The target, a MoaD/ThiS family protein from an unclassified Halalkaliarchaeum: MPVEIRLYGRLRDAAGVKSVTRTPPEGTTVSTLLESLGKEYPELAEQLFDDDGTVRNRVIVRKNRTTLDALSVPVDDGDRIAVATQVVGGGHTPPGTGFDQ

The starting binder, a nanobody (VHH): QVQLQESGGGLVQAGGSLTLSCAVSGLTIGTYLMGWFRQAPGKEREFVAAIGAAGLLAYYTDSVKGRFTISRDNAKNTVFLQMNSLKPEDTAVYYCAARQWPGVTRRGSRDYYSYWGQGTQVTVSS

The two are predicted to dock like this:
């Protein structure tokens, strides 16, 4: 039942790992999963959240290759969650992948 | 239909303590970022504190850090603000608020709190 969370770019640097694997409790959403990771990796929390607890506007989250519009979506068995920041210089361009290898 | 009801306000001397409660009905708070805001006379409503949906991360405006503690009990659908070492400048109407965490779009401001309480008055005398 594990869920893989892959981190890219500065988020990878902040956490010091490329990915983590979790078996979250039933009822976990993407937002609560990110909250738990931020608790575990304080420098990652600083990159994910603003001073008021809102998700920073450059953060991009995909669940199973789908970019999420909202983070209160459930996490299911075997999900792959990818988290990145938007690439600089593409403000009016459709989001490029912030998900480099 | 959705109601956020604050309680626990009142008059207290400087250095004292109060606990505010926010009981929520019509909404299950377990997926919401919950926050406290305050508004002093003649001032704009300002952020005080917020707590993540799982209750693992909390955020505070600088002037209350170390004195105020936000907490939540999702089973009771209730949010709390413990206020210690109160100062006259803490005098305000305190509002409970709720928002869902947005996607990765530009929705991170106070303007995106969808639900608000009616407020409870806190008055700190010198």
């Amino acid at each position: 039942m594990p869920v893989e969370i892959r981190l890219y770019g500065r988020l990878r640097d902040a956490a010091g790992v490329k990915s983590v694997t979790r078996t979250p409790p039933e009822g976990t959403t993407v937002s609560t999963l990110l909250e738990s990771l931020g608790k575990e990796y304080p420098e990652l929390a600083e990159q994910l959240f603003d001073d008021d607890g809102t998700v920073r506007n450059r953060v991009i989250v995909r669940k199973n290759r789908t970019t999420l519009d909202a983070l209160s979506v459930p996490v299911d068995d075997g999900d792959r969650i990818a988290v990145a920041t938007q690439v600089v210089g593409g403000g009016h361009t459709p989001p490029g992948t912030g998900f480099d290898q | 239909q959705v109601q956020l009801q604050e309680s626990g306000g009142g008059l207290v001397q400087a250095g004292g303590s109060l606990t505010l409660s926010c009981a929520v009905s019509g909404l299950t708070i377990g997926t919401y970022l919950m926050g406290w805001f305050r508004q002093a006379p003649g001032k704009e409503r300002e952020f005080v504190a917020a707590i993540g949906a799982a209750g693992l991360l909390a955020y505070y405006t600088d002037s209350v850090k170390g004195r105020f503690t936000i907490s939540r009990d999702n089973a009771k659908n209730t949010v709390f603000l413990q206020m210690n070492s109160l100062k006259p400048e803490d005098t305000a109407v305190y509002y409970c608020a709720a928002r869902q965490w947005p996607g990765v779009t530009r929705r991170g401001s106070r303007d995106y709190y969808s639900y608000w309480g009616q407020g409870t008055q806190v008055t700190v005398s010198s």

The site includes a helical stretch of the target carrying Thr32, Glu35 and Lys39, a loop from Phe49 to Asn57, and another around Leu71 and Ser72. At the start, the binder's CDR2 hydrogen bonds to Glu35 through its backbone and lies against the helix and the first loop, while CDR1 and CDR3 add further contacts. Numbering is sequential along each chain, with no antibody scheme applied. All structures and outcomes here come from a prediction model, so real binding may differ.

The first step, G52L, scores above the starting design. The binder's Gly52 only grazed the target's Glu35, whereas leucine rests against Glu35, Phe49 and Gly53, probably filling space that glycine left empty. Elsewhere, the binder's Leu56 now reaches Lys39, and its Trp101 gains hydrogen bonds to Gly53 and Ser72. This becomes the working design.

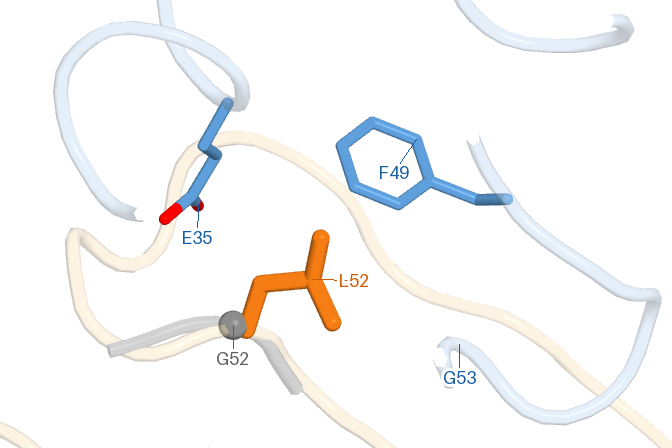
G52L beside the target's Glu35, Phe49 and Gly53, with the old side chain in gray, the new one in orange and target residues in blue. These views use one predicted model apiece and draw its polar contacts as dashes; the discussion ignores those that don't recur across predictions.

A54N + P102L + V104L is predicted to be very damaging, and the model cannot place the variant reliably. In the working design, Ala54 touches the target's Thr32 and bonds to Glu35 through its backbone, Pro102 sits against Val55 and Leu71, and Val104 brushes Asp69 and Ala70. With all three changed together, no single mutation can be blamed.

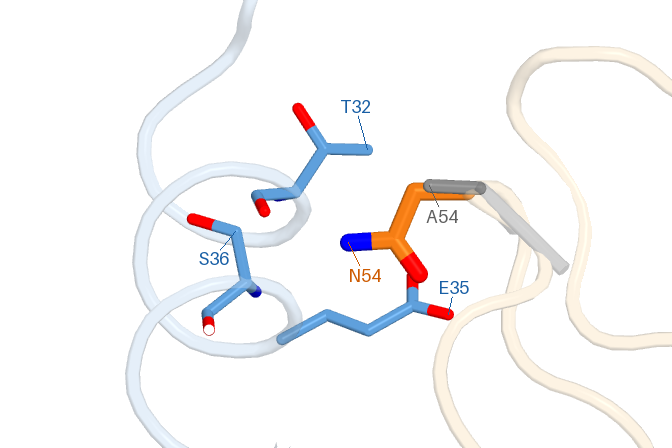
A54N laid onto the earlier design's pose, near the target's Thr32, Glu35 and Ser36.

L56W scores far below the working design. The binder's Leu56 lies along the target helix, against Glu35, Ser36 and Lys39, and the tryptophan variant has no dependable pose. The rigid indole ring may be too bulky for this spot.

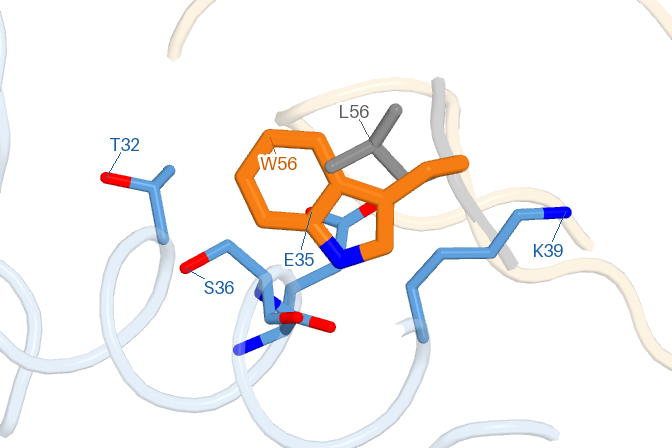
L56W laid onto the earlier design's pose, with the target's Thr32, Glu35, Ser36 and Lys39.

V104G is computed to make little difference and is not kept. Valine was only lightly in touch with the target's Asp69 and Ala70, and glycine still skims Asp69. The binder also loses the Trp101 bond to Ser72 and the Pro102 contact with Val55, apparently at little cost.

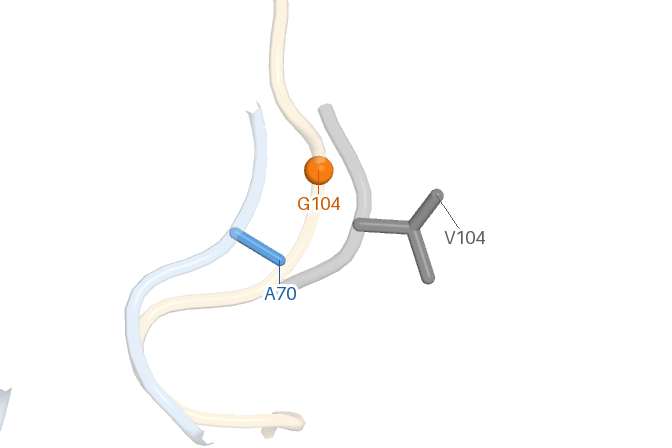
V104G next to the target's Ala70.

V104G + R106S + S109T also scores about level, leaving the working design as it is. The binder's Arg106 had touched the target's Asn57 and hydrogen bonded to the backbone of Arg56, Asn57 and Val59, while serine makes no lasting contact. Position 104 stays marginal and position 109 stays off the target. The arginine's bonds look valuable but seem dispensable, at least in this combination.

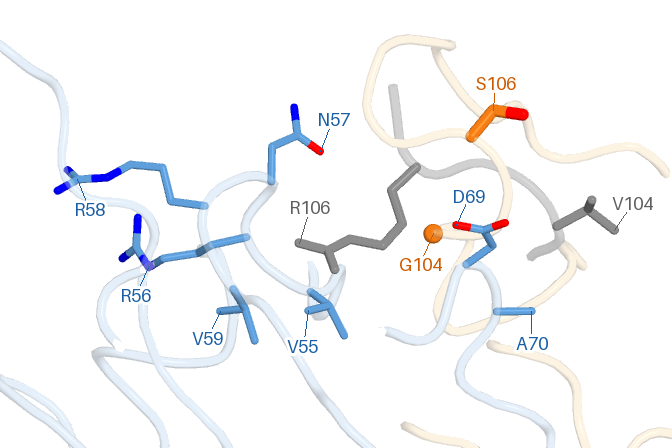
R106S and V104G with the target's Val55 through Val59, Asp69 and Ala70.

L56Q is expected to hurt badly. Glutamine keeps the backbone bond to the target's Glu35 and still touches Glu35 and Ser36, but loses Lys39. The binder's Leu33 picks up Gly53 and Thr54, and its Trp101 lets go of Ser72. Leucine probably suits the nonpolar stems of the glutamate and lysine side chains better than a polar amide does.

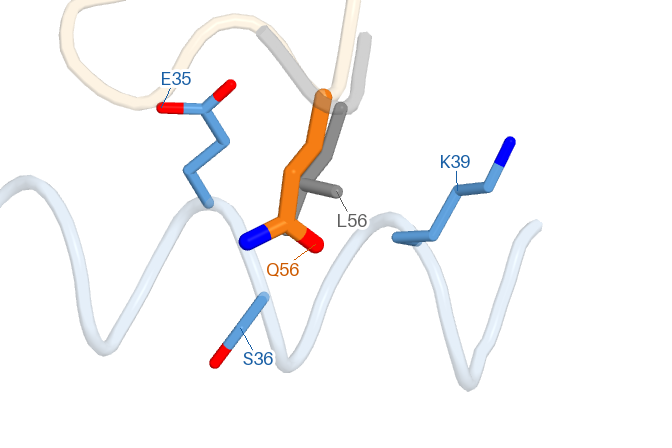
L56Q against the target's Glu35, Ser36 and Lys39.

At the same position, L56D is computed to be strongly unfavorable, with no reliable pose. Aspartate removes leucine's hydrophobic surface and would bring a negative charge close to the target's Glu35. Any attraction to Lys39 seems unable to compensate.

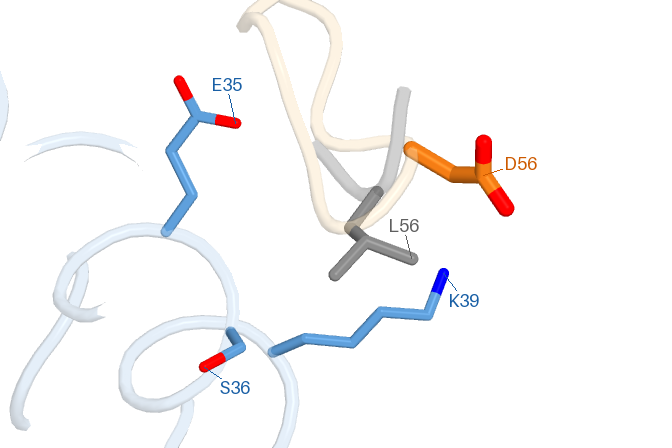
L56D laid onto the earlier design's pose, beside the target's Glu35, Ser36 and Lys39.

S109T alone is predicted to be tolerated, without a gain, and is set aside. Neither serine nor threonine holds a contact with the target. CDR3 contacts shift a little, with Val104 settling against the target's Val59 and Leu71 as Pro102 leaves Leu71.

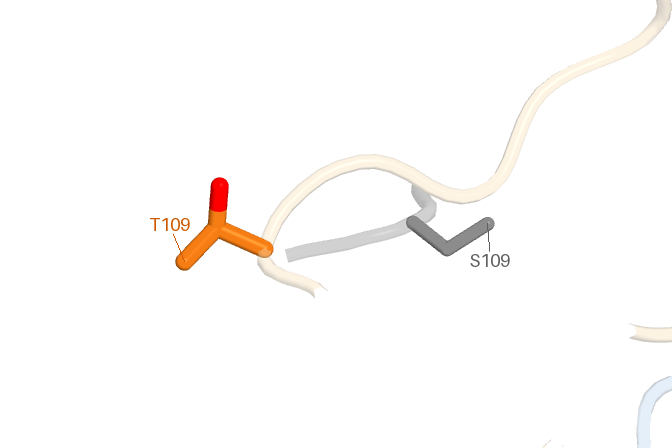
S109T, with the old binder laid onto the new pose and no target residue close enough to draw.

R99K scores much like the working design, so arginine stays. Lysine rests on the target's Thr54, which arginine only brushed in this design. Both side chains are long and positively charged, which may explain why the swap matters so little.

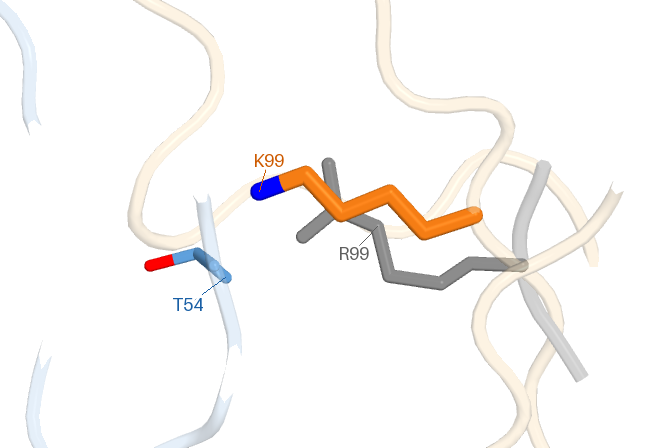
R99K beside the target's Thr54.

W101P + P102T + G103V is predicted to be advantageous. The binder's Trp101 had lain against the target's Ser31, Phe49 and Val55, with hydrogen bonds to Gly53 and Ser72. Pro101 instead touches Ser31, Leu71 and Ser72, and its backbone bonds to that of Leu71. Thr102 makes lighter contact than the proline it replaces, but Val103 leans on Leu71 and forms a backbone-to-backbone bond with Asp69, where glycine hardly touched the target. The binder's Gln100 also gains a bond to Ser72, and its Tyr59 gains contact with Phe49.

The likely benefit is that CDR3 now pairs its main chain with the target loop around Leu71, though the credit cannot be divided among the mutations. All three join G52L in the working design.

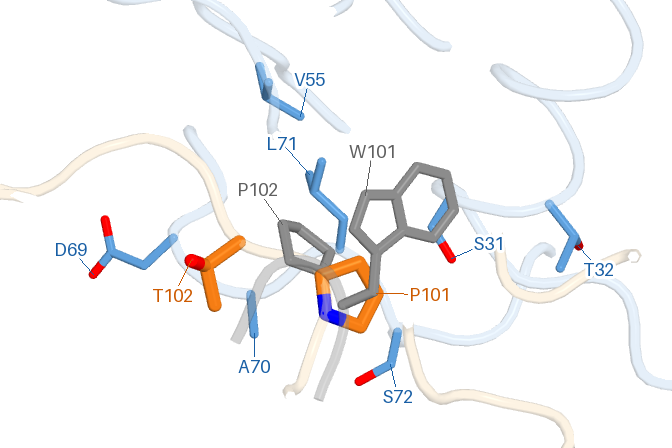
W101P and P102T with the target's Ser31, Thr32, Val55 and Asp69 through Ser72.

G55R + L56G + R99Y falls far below this new working design in score and yields no trustworthy pose. Gly55 and Leu56 both bond to the target's Glu35 through their backbones, and Arg99 rests on Thr54. Losing the leucine could be enough, given the earlier results at position 56, but the other mutations may contribute.

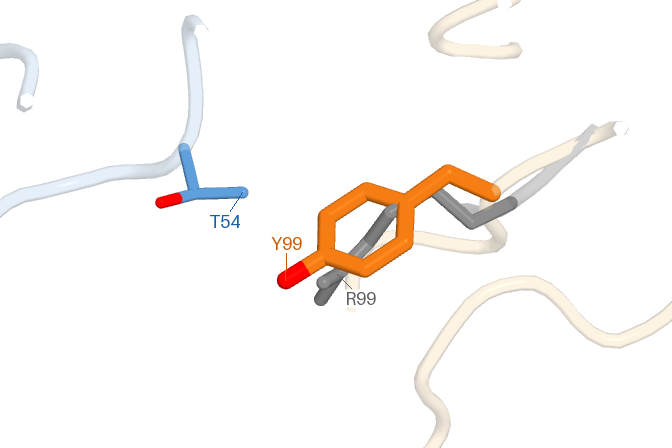
R99Y laid onto the earlier design's pose, near the target's Thr54.

L57E is expected to hurt severely. The binder's Leu57 nestles among the target's Glu35, Gly38, Lys39 and Phe49, and also bonds to Glu35 through its backbone. With glutamate, the model finds no convincing arrangement. A carboxylate is probably a poor partner for both the phenylalanine ring and the like-charged Glu35.

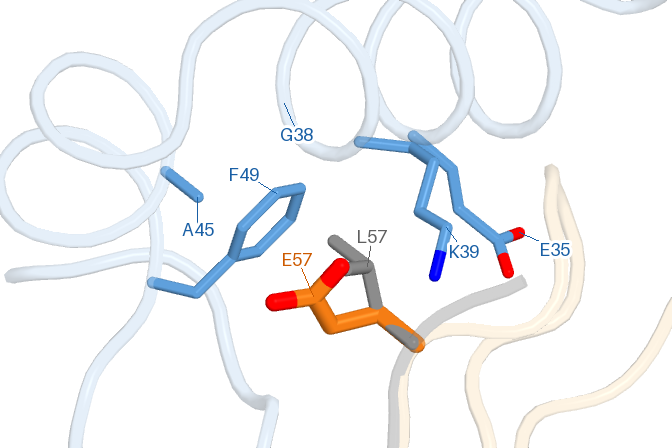
L57E laid onto the earlier design's pose, among the target's Glu35, Gly38, Lys39, Ala45 and Phe49.

A54L is computed to be roughly neutral and is not carried forward. Leucine keeps alanine's contact with the target's Thr32 and its backbone bond to Glu35, and adds packing against Glu35. The binder's Leu33 gains Thr54 while its Leu56 loses Ser36. There seems to be room for a larger side chain here, but little reward.

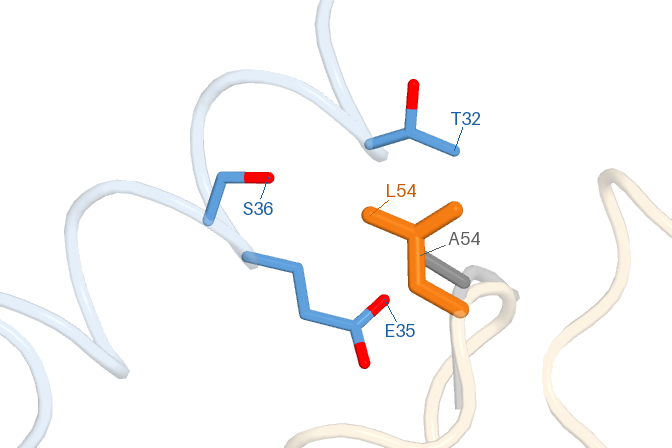
A54L with the target's Thr32, Glu35 and Ser36.

Y59L is predicted to be highly damaging. The binder's Tyr59 spreads across the target's Phe49, Asp51, Asp52 and Gly53, whereas leucine only skims Asp50 through Gly53. The Leu56 contact with Lys39 and the Gln100 bond to Ser72 disappear too. This loop appears to need the reach and flat face of the aromatic ring, which hydrophobicity alone does not supply.

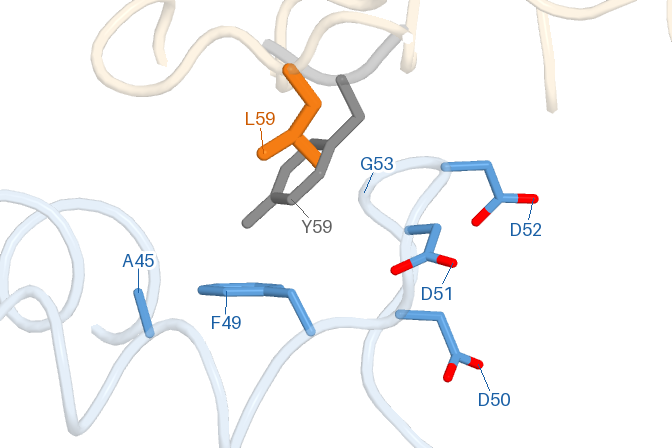
Y59L beside the target's Ala45 and Phe49 through Gly53.

L56N scores far below the working design, and its placement is uncertain. Asparagine is close to leucine in size and carries no charge, so the result suggests that the target's Glu35, Ser36 and Lys39 favor a nonpolar neighbor here.

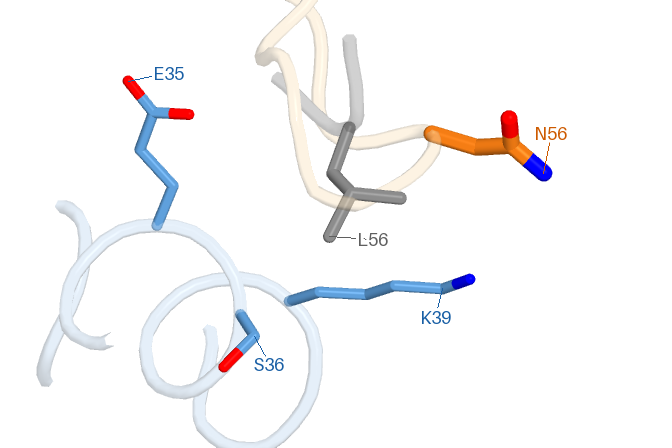
L56N laid onto the earlier design's pose, with the target's Glu35, Ser36 and Lys39.

L33G + Y59N + T102S is computed to be very unfavorable, with no settled pose. The binder's Leu33 and Thr102 touch the target only lightly, while Tyr59 covers the loop beginning at Phe49. Removing that ring is the likeliest cause, although glycine at position 33 could also unsettle the nanobody itself.

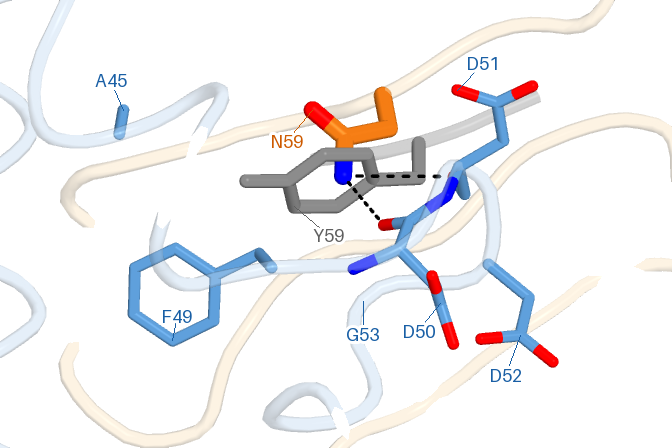
Y59N laid onto the earlier design's pose, near the target's Ala45 and Phe49 through Gly53.

T31A + L52I + Y59R is expected to hurt a great deal, and the variant cannot be positioned with confidence. The binder's Thr31 merely brushes the target's Thr29 and Ser72, but Leu52 and Tyr59 both press on Phe49 and Gly53. Arginine might seem a good match for the loop's aspartates, yet it costs the ring, and isoleucine branches closer to the backbone than leucine does. Their separate effects are unknown.

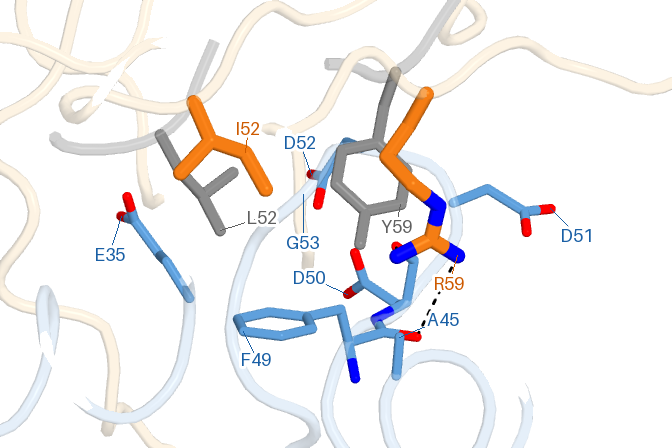
Y59R and L52I laid onto the earlier design's pose, with the target's Glu35, Ala45 and Phe49 through Gly53.

The best design overall carries G52L + W101P + P102T + G103V. It scores far above the start, and its interface is predicted with confidence.

Its sequence is: QVQLQESGGGLVQAGGSLTLSCAVSGLTIGTYLMGWFRQAPGKEREFVAAILAAGLLAYYTDSVKGRFTISRDNAKNTVFLQMNSLKPEDTAVYYCAARQPTVVTRRGSRDYYSYWGQGTQVTVSS

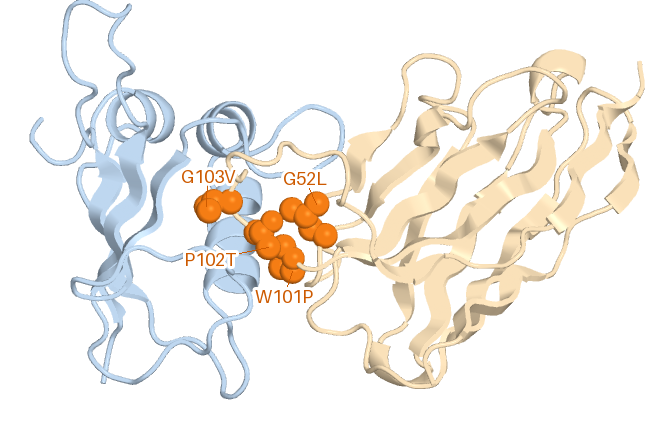
The whole final complex, with the target in pale blue, the binder in pale orange and side chains that differ from the start as orange spheres.

The predictions favor a binder that surrounds the target's Glu35 with backbone hydrogen bonds from CDR2 residues 53 to 57 and backs them with nonpolar packing. That means leucine at binder position 52 against Phe49 and Gly53, leucine at 56 along the helix, and leucine at 57 between the helix and Phe49. Tyrosine at 59 covers the Phe49 to Gly53 loop, with the framework's Phe47 alongside on Asp52. In CDR3, the favored arrangement is Pro101, Thr102 and Val103 together, making backbone bonds to the target's Leu71 and Asp69 while Gln100 bonds to Ser72.

Binder positions 54, 99, 104, 106 and 109 each accept at least one substitution with little predicted change. The things to avoid are polar, acidic or very bulky replacements at 56, a negative charge at 57, and loss of the aromatic ring at 59. Although this site carries many charged residues, the model favors meeting it with backbone hydrogen bonds and well-fitted hydrophobic side chains.